# Sequence variants of a minibinder against a Planococcaceae DNA repair methyltransferase

The target is a methylated-DNA--protein-cysteine methyltransferase from Planococcaceae, a protein that repairs DNA by moving a methyl group from a damaged base onto its own cysteine. The site considered here spans several helices and neighboring loops, with a mix of hydrophobic, polar and basic side chains.

Target sequence: MIKALESPIGKLYLQIDDGKLTAIYFDEPLMHLGTVAIQQDESVYENVKKQLNEYFQGERIQFDLPLSARGTLFQQSVWRQLPGISYGETISYQELANRIGNTKACRAVGQANRKNPLPIVVPCHRVIGKDKSLKGYAGSLTPIKQYLLELEQKHINSKPF

Starting binder sequence: SPLFRYALRKFPKLDDALQFLFAEQHQVPDKQSARWKEIDKAIDEVKALFRANGEDPEYGSEE

Co-folded model of the target and the binder:
């Protein structure tokens, strides 16, 4: 099941399979698998919609959703570390490589982070380059990544929790 | 190394070859094993190709 959701960063396309959020796309997917929607999928969609809306309003700092991200064991080890990055904070790609136990894997970790099927909800946007000026071709944030980081910074000091 | 040549034959893009090798290494629990070290050598060989192409083997795009 794929459902669209309007957001401050444009239309989001939410893929829900077997009662779990499996992907978030920023563009409508070219290939639609004919999924048989189950009743649980609709209730998951409404919960994802609610939590994403709360996040964009600055009212949510953590997601509590049934997630299923497909990938290699290496990719999954990277994505599993991402929720440990606190709201409004960032780490480097080298630090993420260190956290998965492979200090040599910085570039591969960056590629896995970029292939995150569940952006926003699994906070790949909280991982940034160590030095934006390094070799002049690294470090520019994408408009979406910059928006998410600025949103989190704006609201981190306004949270009652 | 033979694993290095295999990875380049199967994965035309260097980033895909690198991802493959790290995925294989992750499945090897003993870092002192011959297999872990064989994969580690192939990783270093792919990184040398990144450098030879004028690319940074440690930094990737944020995009």
């Amino acid at each position: 099941m794929i459902k669209a959701l309007e957001s401050p960063i444009g239309k989001l396309y939410l893929q829900i399979d077997d009662g779990k959020l499996t992907a978030i796309y920023f563009d409508e997917p070219l290939m639609h698998l004919g999924t048989v929607a189950i009743q649980q999928d609709e209730s998951v969609y409404e919960n994802v919609k609610k939590q994403l809306n709360e996040y964009f309003q600055g009212e949510r700092i953590q997601f509590d959703l049934p997630l299923s991200a497909r990938g290699t064991l290496f990719q999954q080890s990277v994505w599993r570390q991402l929720p440990g990055i606190s709201y409004g904070e960032t780490i480097s790609y080298q630090e993420l490589a260190n956290r998965i136990g492979n200090t040599k894997a910085c570039r591969a970790v960056g590629q896995a982070n970029r292939k995150n099927p569940l952006p926003i909800v699994v906070p790949c946007h909280r991982v940034i380059g160590k030095d934006k000026s390094l070799k002049g071709y690294a470090g520019s944030l994408t408009p979406i990544k910059q928006y998410l980081l600025e949103l989190e910074q704006k609201h981190i000091n306004s949270k009652p929790f | 190394s033979p694993l290095f040549r295999y990875a380049l034959r199967k994965f035309p893009k260097l980033d895909d070859a690198l991802q493959f090798l790290f995925a294989e290494q992750h499945q090897v629990p003993d870092k002192q094993s011959a297999r872990w070290k064989e994969i580690d050598k192939a990783i270093d060989e792919v990184k040398a190709l990144f450098r030879a192409n004028g690319e940074d083997p440690e930094y990737g795009s944020e995009e």

All structures here are predictions, and the binding verdicts are computed from them rather than measured.

The binder has 63 residues, so any higher residue number belongs to the target. Each variant is made from, and compared with, the best design so far, called the reference. The first reference is the starting binder, which cannot be placed on the target with confidence.

## Variant 1: p.Phe22Tyr

This mutation adds a hydroxyl to Phe22 in the binder's second helix, whose starting contacts are unknown. Predicted affinity falls. The variant has no reliable placement either, so the structure offers no explanation, and Phe22 stays.

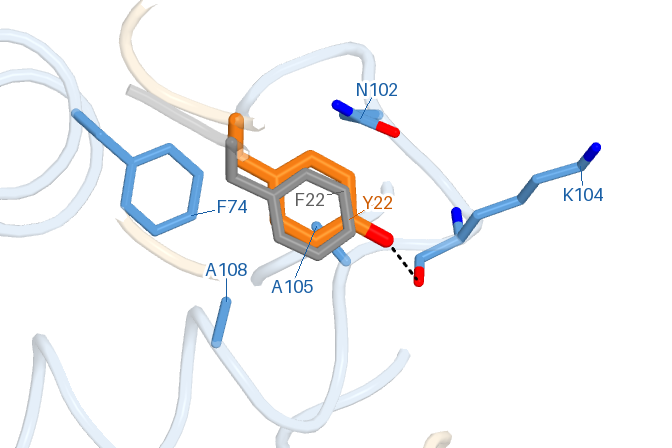
The p.Phe22Tyr mutation, with the old side chain in gray, the new one in orange, and target Phe74, Asn102, Lys104, Ala105 and Ala108 in blue. Throughout, dashed lines are the polar contacts of just the one model drawn; the description keeps to bonds found in a majority of the models.

## Variant 2: p.Pro57Glu

Pro57, in the binder's C-terminal loop and without assignable partners, becomes a flexible, acidic glutamate. The variant is predicted to bind more weakly and is dropped. Its position remains uncertain, but proline restricts the backbone, so removing it may loosen the loop.

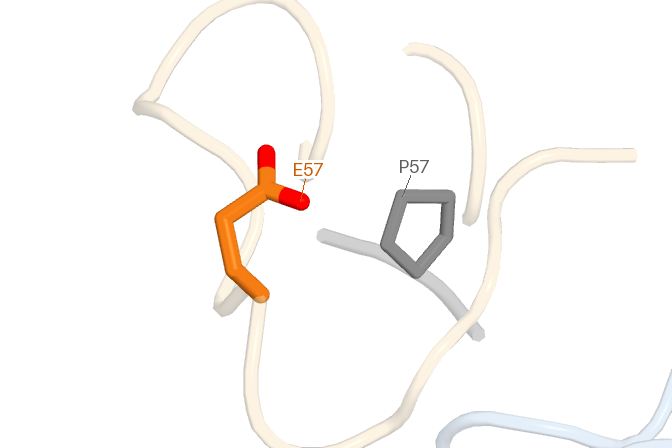
The p.Pro57Glu mutation, with the old binder laid onto the new pose and no target residue near enough to draw.

## Variant 3: p.Ser61Asn/p.Glu62Arg/p.Glu63Arg

The binder's last three residues, whose contacts are unresolved, change together and turn an acidic tip basic. Predicted affinity is lower, so the reference stands. No trustworthy complex emerges. Repulsion from the site's lysines and arginines is plausible, though the mutations cannot be judged separately.

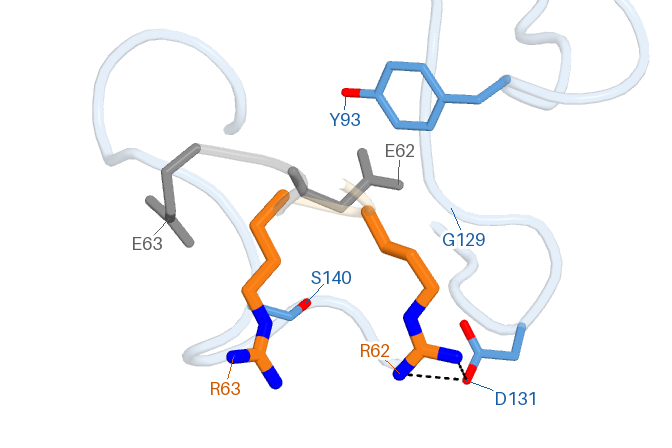
The p.Glu62Arg/p.Glu63Arg mutations with target Tyr93, Gly129, Asp131 and Ser140, the old binder superposed on the new pose.

## Variant 4: p.His26Phe

In helix 2, His26 has no established partner, and its polar ring is exchanged for a hydrophobic one. Predicted affinity is essentially unchanged, and His26 is retained. The docking stays ambiguous, suggesting that extra hydrophobicity here is not enough to anchor the binder.

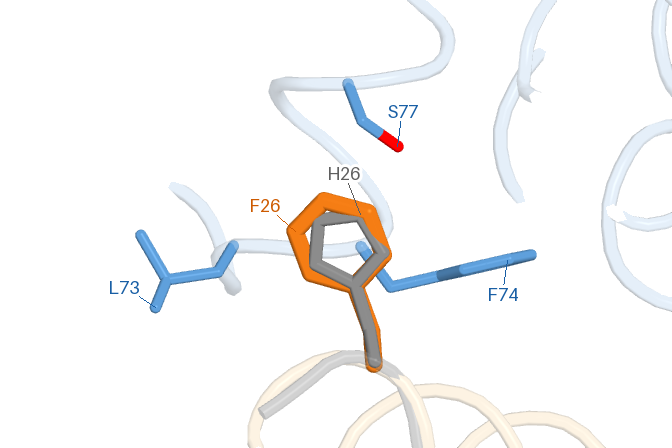
The p.His26Phe mutation beside target Leu73, Phe74 and Ser77.

## Variant 5: p.Asp15Gln

Asp15, also in helix 2 and without known contacts, becomes a longer, neutral glutamine. This variant is predicted to bind more weakly, so Asp15 remains. Losing a negative charge could matter against a basic site, but the model is too uncertain to identify a partner.

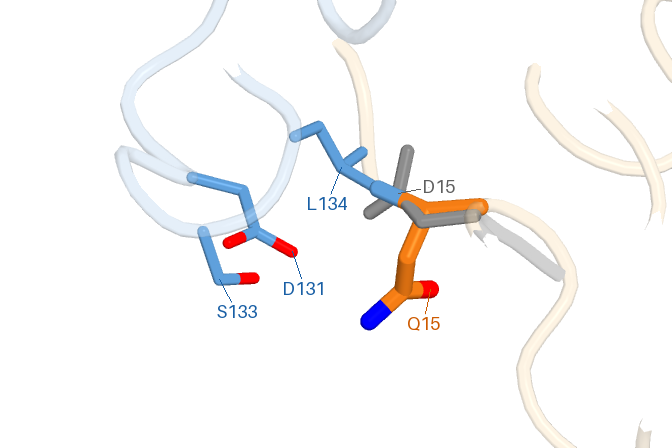
The p.Asp15Gln mutation with target Asp131, Ser133 and Leu134, the old binder overlaid on the new pose.

## Variant 6: p.Gln19His

Histidine replaces Gln19, another helix 2 residue whose surroundings are still undefined. Predicted affinity holds about level. The binder can now be placed, with His19 hydrogen bonding to target Thr72 and resting against Thr72 and Gln75. These contacts bring no evident net benefit, and the mutation is not carried forward.

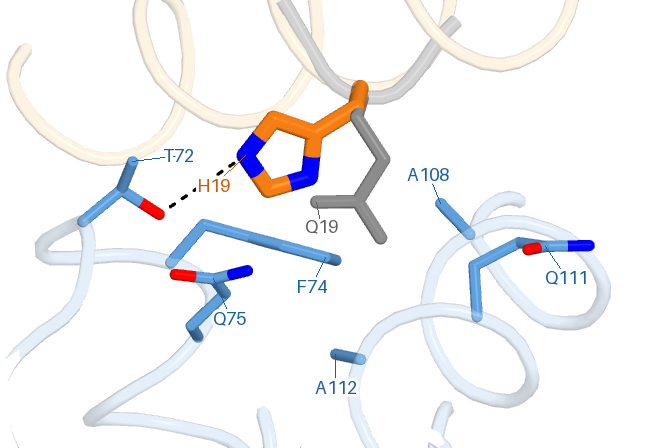
The p.Gln19His mutation among target Thr72, Phe74, Gln75, Ala108, Gln111 and Ala112.

## Variant 7: p.Glu58Asp/p.Glu62Asp/p.Glu63Gln

Two glutamates in the binder's tail shorten to aspartate, and the last becomes glutamine; none has dependable contacts beforehand. Predicted affinity rises, making this the new reference.

In the now well-defined complex, Asp62 hydrogen bonds to target Tyr93 through both backbone and side chain, and also to Asn113. It lies against these residues and Arg114, and forms a salt bridge with Lys145. Asp58 only grazes target Lys104, Cys106 and Arg107, while Gln63 brushes Arg114, Ser140 and Thr142. Asp62 is the most engaged, but the gain belongs to the set.

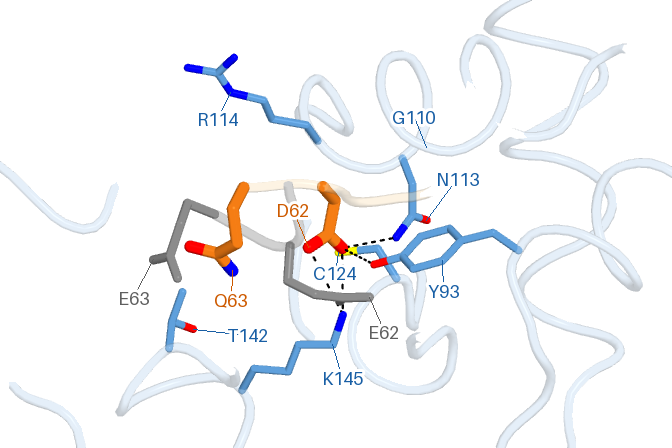
The p.Glu62Asp/p.Glu63Gln mutations with target residues including Tyr93, Asn113, Arg114, Thr142 and Lys145.

## Variant 8: p.Asp62Trp

Tryptophan replaces the aspartate that engages target Tyr93, Asn113, Arg114 and Lys145. Predicted affinity falls, and Asp62 is kept. The binder loses its well-defined placement, probably because a bulky, neutral indole cannot reproduce the carboxylate's hydrogen bonds and salt bridge.

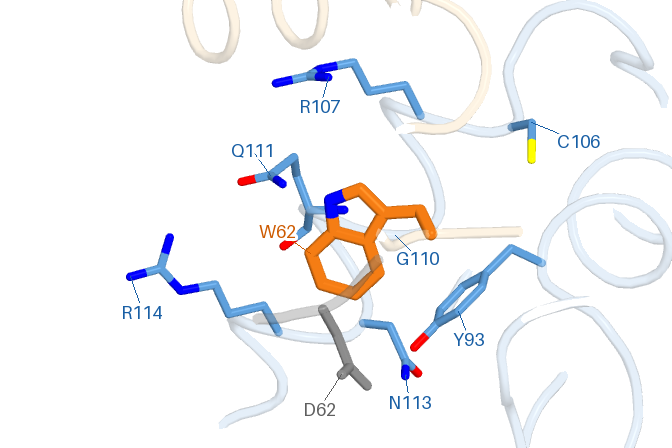
The p.Asp62Trp variant laid onto the earlier design's pose, with target residues including Tyr93, Gly110, Asn113 and Arg114.

## Variant 9: p.His26Asn

His26, which only skims target Ser77, becomes a smaller asparagine. The variant is predicted to bind about as tightly as the reference, which stays in place. Asn26 hydrogen bonds to target Asn102, and binder Gln19 gains a bond to Thr72. Meanwhile, binder Leu18 and Gln27 lose their packing against Arg107 and Leu73, respectively, so gains and losses may cancel.

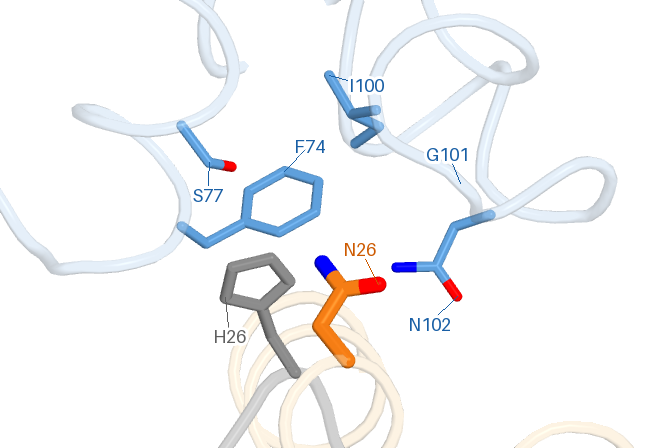
The p.His26Asn mutation near target Phe74, Ser77, Ile100, Gly101 and Asn102.

## Variant 10: p.Asp62Met

Asp62, with its polar links to target Tyr93, Asn113 and Lys145, becomes a flexible, nonpolar methionine. Predicted affinity is far lower, and the variant is set aside. The complex can no longer be modelled reliably. Since methionine is slimmer than tryptophan, lost polar chemistry seems a better explanation for both results than bulk alone.

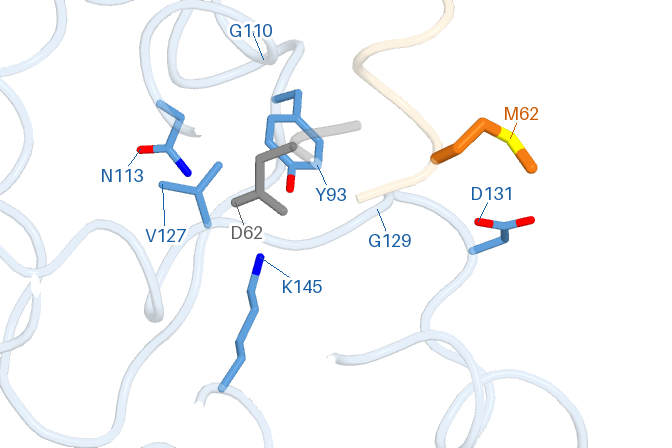
The p.Asp62Met variant overlaid on the earlier design's pose, with target residues including Tyr93, Asn113, Gly129 and Lys145.

## Variant 11: p.Gly60Ala

This mutation adds a methyl group to Gly60, a tail residue in marginal contact with target Tyr93, Cys106 and Arg107. The variant is predicted to bind more tightly and becomes the reference.

Ala60 nestles against Tyr93 and Cys106, and the backbone of binder Tyr59 gains a hydrogen bond to Arg107. Asp62 gives up its Asn113 contacts and its backbone bond to Tyr93. The methyl probably fills a small gap while making the loop less flexible, which would outweigh those losses.

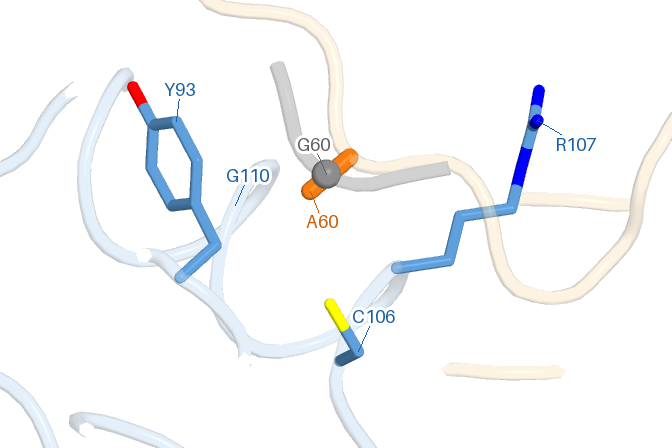
The p.Gly60Ala mutation with target Tyr93, Cys106, Arg107 and Gly110.

## Variant 12: p.Asp15Gln

In this reference, Asp15 forms a salt bridge with target Arg107 and leans on Gln111. With glutamine in its place, predicted affinity falls sharply, so the aspartate stays. The binder's position becomes uncertain. An amide cannot replace the charge pairing with Arg107, a likely cause that also agrees with the direction of variant 5.

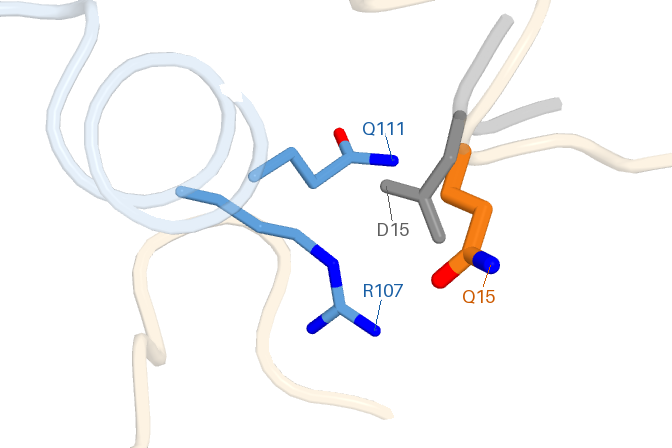
The p.Asp15Gln mutation beside target Arg107 and Gln111.

## Variant 13: p.Asp56Asn

Asp56, a loop residue whose backbone hydrogen bonds to target Arg107, becomes its neutral counterpart. Predicted affinity is lower, and the mutation is discarded. Asn56 keeps the same bond, so the contacts do not explain the result. Longer-range attraction between the aspartate and the basic site may contribute.

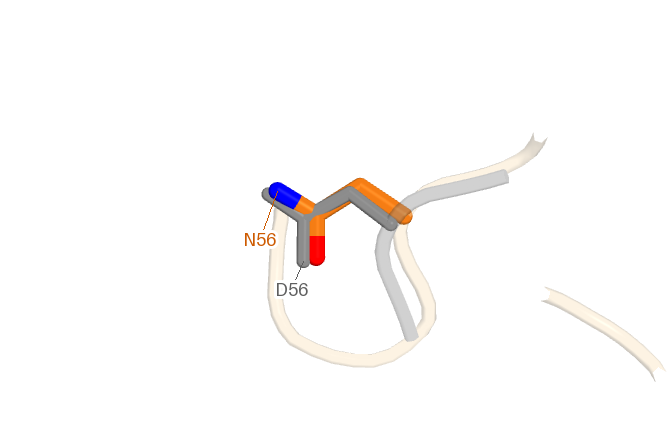
The p.Asp56Asn mutation, with no target residue close enough to be shown.

## Variant 14: p.Asp16Ala/p.Phe22Leu/p.Tyr59Phe

Of these binder residues, Asp16 scarcely reaches target Lys115, Phe22 sits among Phe74, Asn102, Lys104, Ala105 and Ala108, and Tyr59 bonds to Arg107 through its backbone. The combination is predicted to bind much more weakly, and none of it is kept. No dependable arrangement remains to inspect. Leucine may fill the Phe22 niche poorly, but the lost charge at 16 or hydroxyl at 59 could also matter.

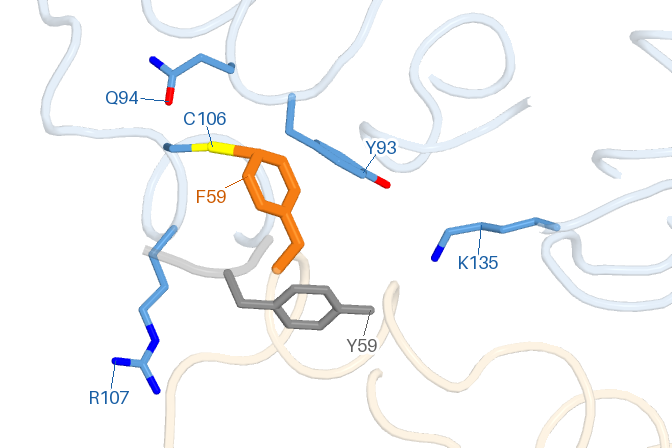
The p.Tyr59Phe mutation with target Tyr93, Gln94, Cys106, Arg107 and Lys135.

## Variant 15: p.Pro57Glu

Pro57, now in glancing contact with target Arg107, again becomes glutamate. Predicted affinity falls steeply, and proline is retained. The variant has no settled position on the target. So slight a contact hardly explains the loss; as in variant 2, proline may shape the loop, here presenting the backbones of Asp56 and Tyr59 to Arg107.

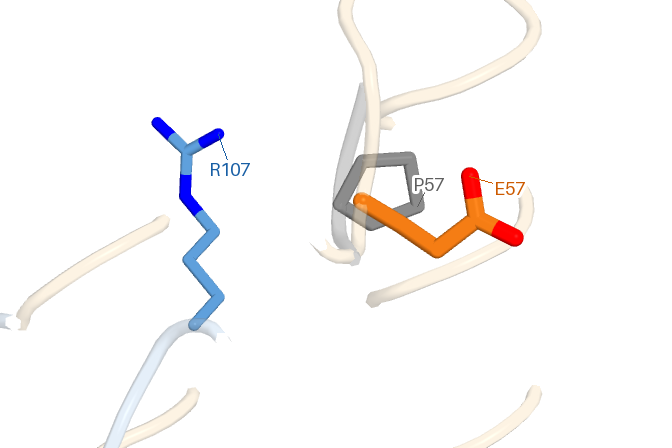
The p.Pro57Glu mutation next to target Arg107.

## Variant 16: p.Ala23Asn

Ala23 in helix 2, which just reaches target Phe74, becomes a larger, polar asparagine. Predicted affinity is much higher, and this variant takes over as the reference.

Asn23 fits against target Thr72 and Phe74 and hydrogen bonds to the backbone of Leu73 and Phe74. Binder Gln19 also gains packing against Ala108 and Gln111. Leu73 and Phe74 begin a target helix, where backbone NH groups typically lack helical partners. Asn23 probably caps that helix end, which alanine's methyl cannot do.

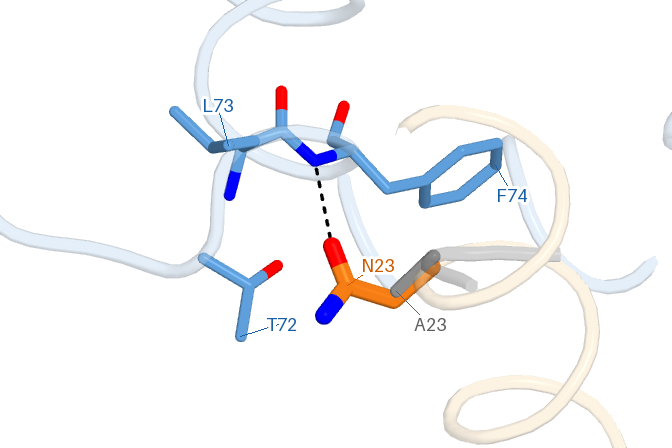
The p.Ala23Asn mutation with target Thr72, Leu73 and Phe74.

## Variant 17: p.Asp62Gln

Asp62 now hydrogen bonds to target Tyr93 and the Gly129 backbone, contacts Ile128 and Leu141, and pairs with Lys145. Replacing it with glutamine makes predicted affinity fall a long way, so the reference is unchanged. Gln62 merely rests against Ile128 and Ser140, without the hydrogen bonds or salt bridge. Polarity alone seems insufficient, and the position appears to need a short, negatively charged side chain.

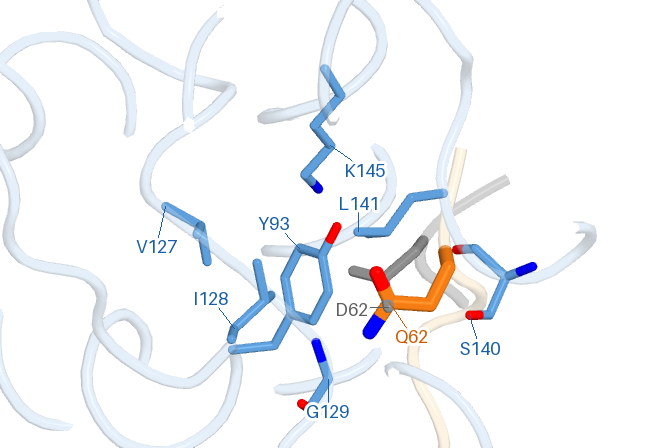
The p.Asp62Gln mutation among target Tyr93, Val127, Ile128, Gly129, Ser140, Leu141 and Lys145.

## Variant 18: p.Ser61Asp

Ser61, whose backbone hydrogen bonds to target Arg114, becomes aspartate. There is no appreciable change in predicted affinity, and serine stays. Asp61 forms a salt bridge with Arg114, while its backbone bonds to Tyr93 instead. The new ion pair may only repay the cost of shedding water and rearranging the tail.

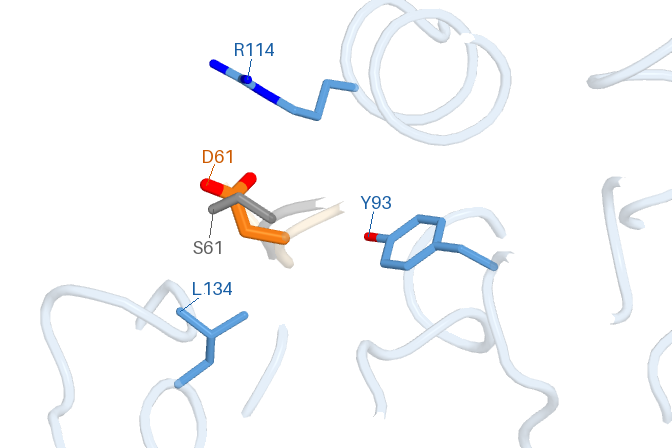
The p.Ser61Asp mutation near target Tyr93, Arg114 and Leu134.

## Variant 19: p.Asn23Thr

Threonine replaces Asn23, which lies against target Thr72 and Phe74 and bonds to the Leu73 and Phe74 backbone. The variant is predicted to bind far more weakly, so Asn23 is kept.

Thr23 makes only faint contact with those residues. Binder Leu18 also loses its packing against Arg107, and Gln19 loses its Phe74 packing and its bond to the Ala108 backbone. The short, branched threonine probably cannot reach the helix end as the amide does, leaving helix 2 less well seated.

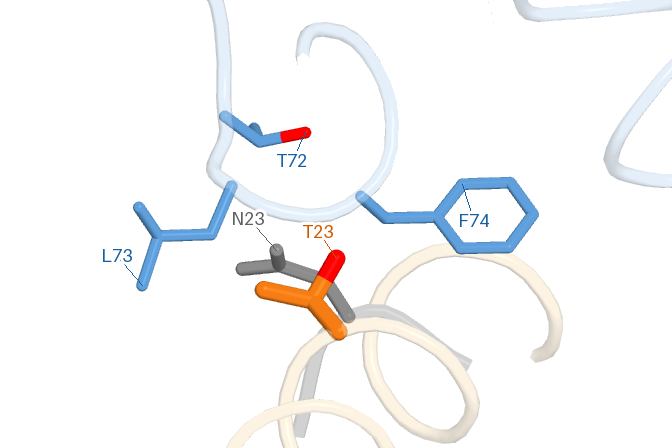
The p.Asn23Thr mutation beside target Thr72, Leu73 and Phe74.

## The best design and what this target wants

Variant 16 ranks highest, differing from the start by p.Ala23Asn/p.Glu58Asp/p.Gly60Ala/p.Glu62Asp/p.Glu63Gln. It is predicted to bind far more tightly than the starting binder, with a confidently modelled interface.

Final sequence: SPLFRYALRKFPKLDDALQFLFNEQHQVPDKQSARWKEIDKAIDEVKALFRANGEDPDYASDQ

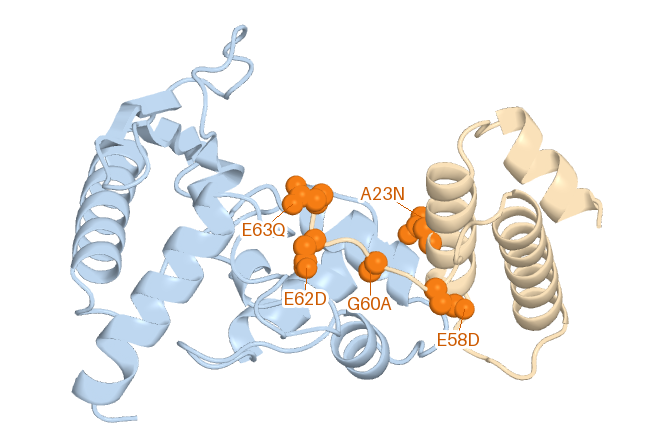
The whole final complex, with the target in pale blue, the binder in pale orange and side chains that differ from the start as orange spheres.

The predictions favor a binder that grips with both helix 2 and its tail. On the helix, they favor an acid at 15 for target Arg107 and asparagine at 23 for the backbone of Leu73 and Phe74. Phenylalanine is the preferred residue at 22, although tyrosine is tested only in an uncertain complex and leucine only alongside other mutations. Binder helix 3 adds salt bridges from Asp40 and Asp44 to target Lys104, whose importance is untested.

In the tail, the predictions favor a negative charge at 56, proline at 57, alanine at 60 against target Tyr93 and Cys106, and especially aspartate at 62 for Tyr93 and Lys145. Binder positions 26 and 61 tolerate the single mutations tried, and new polar contacts there do not raise predicted affinity.

The changes to avoid, according to the models, are neutralizing binder Asp15, Asp56 or Asp62, making the tail's tip basic, swapping Pro57 for glutamate, and shortening Asn23 to alanine or threonine.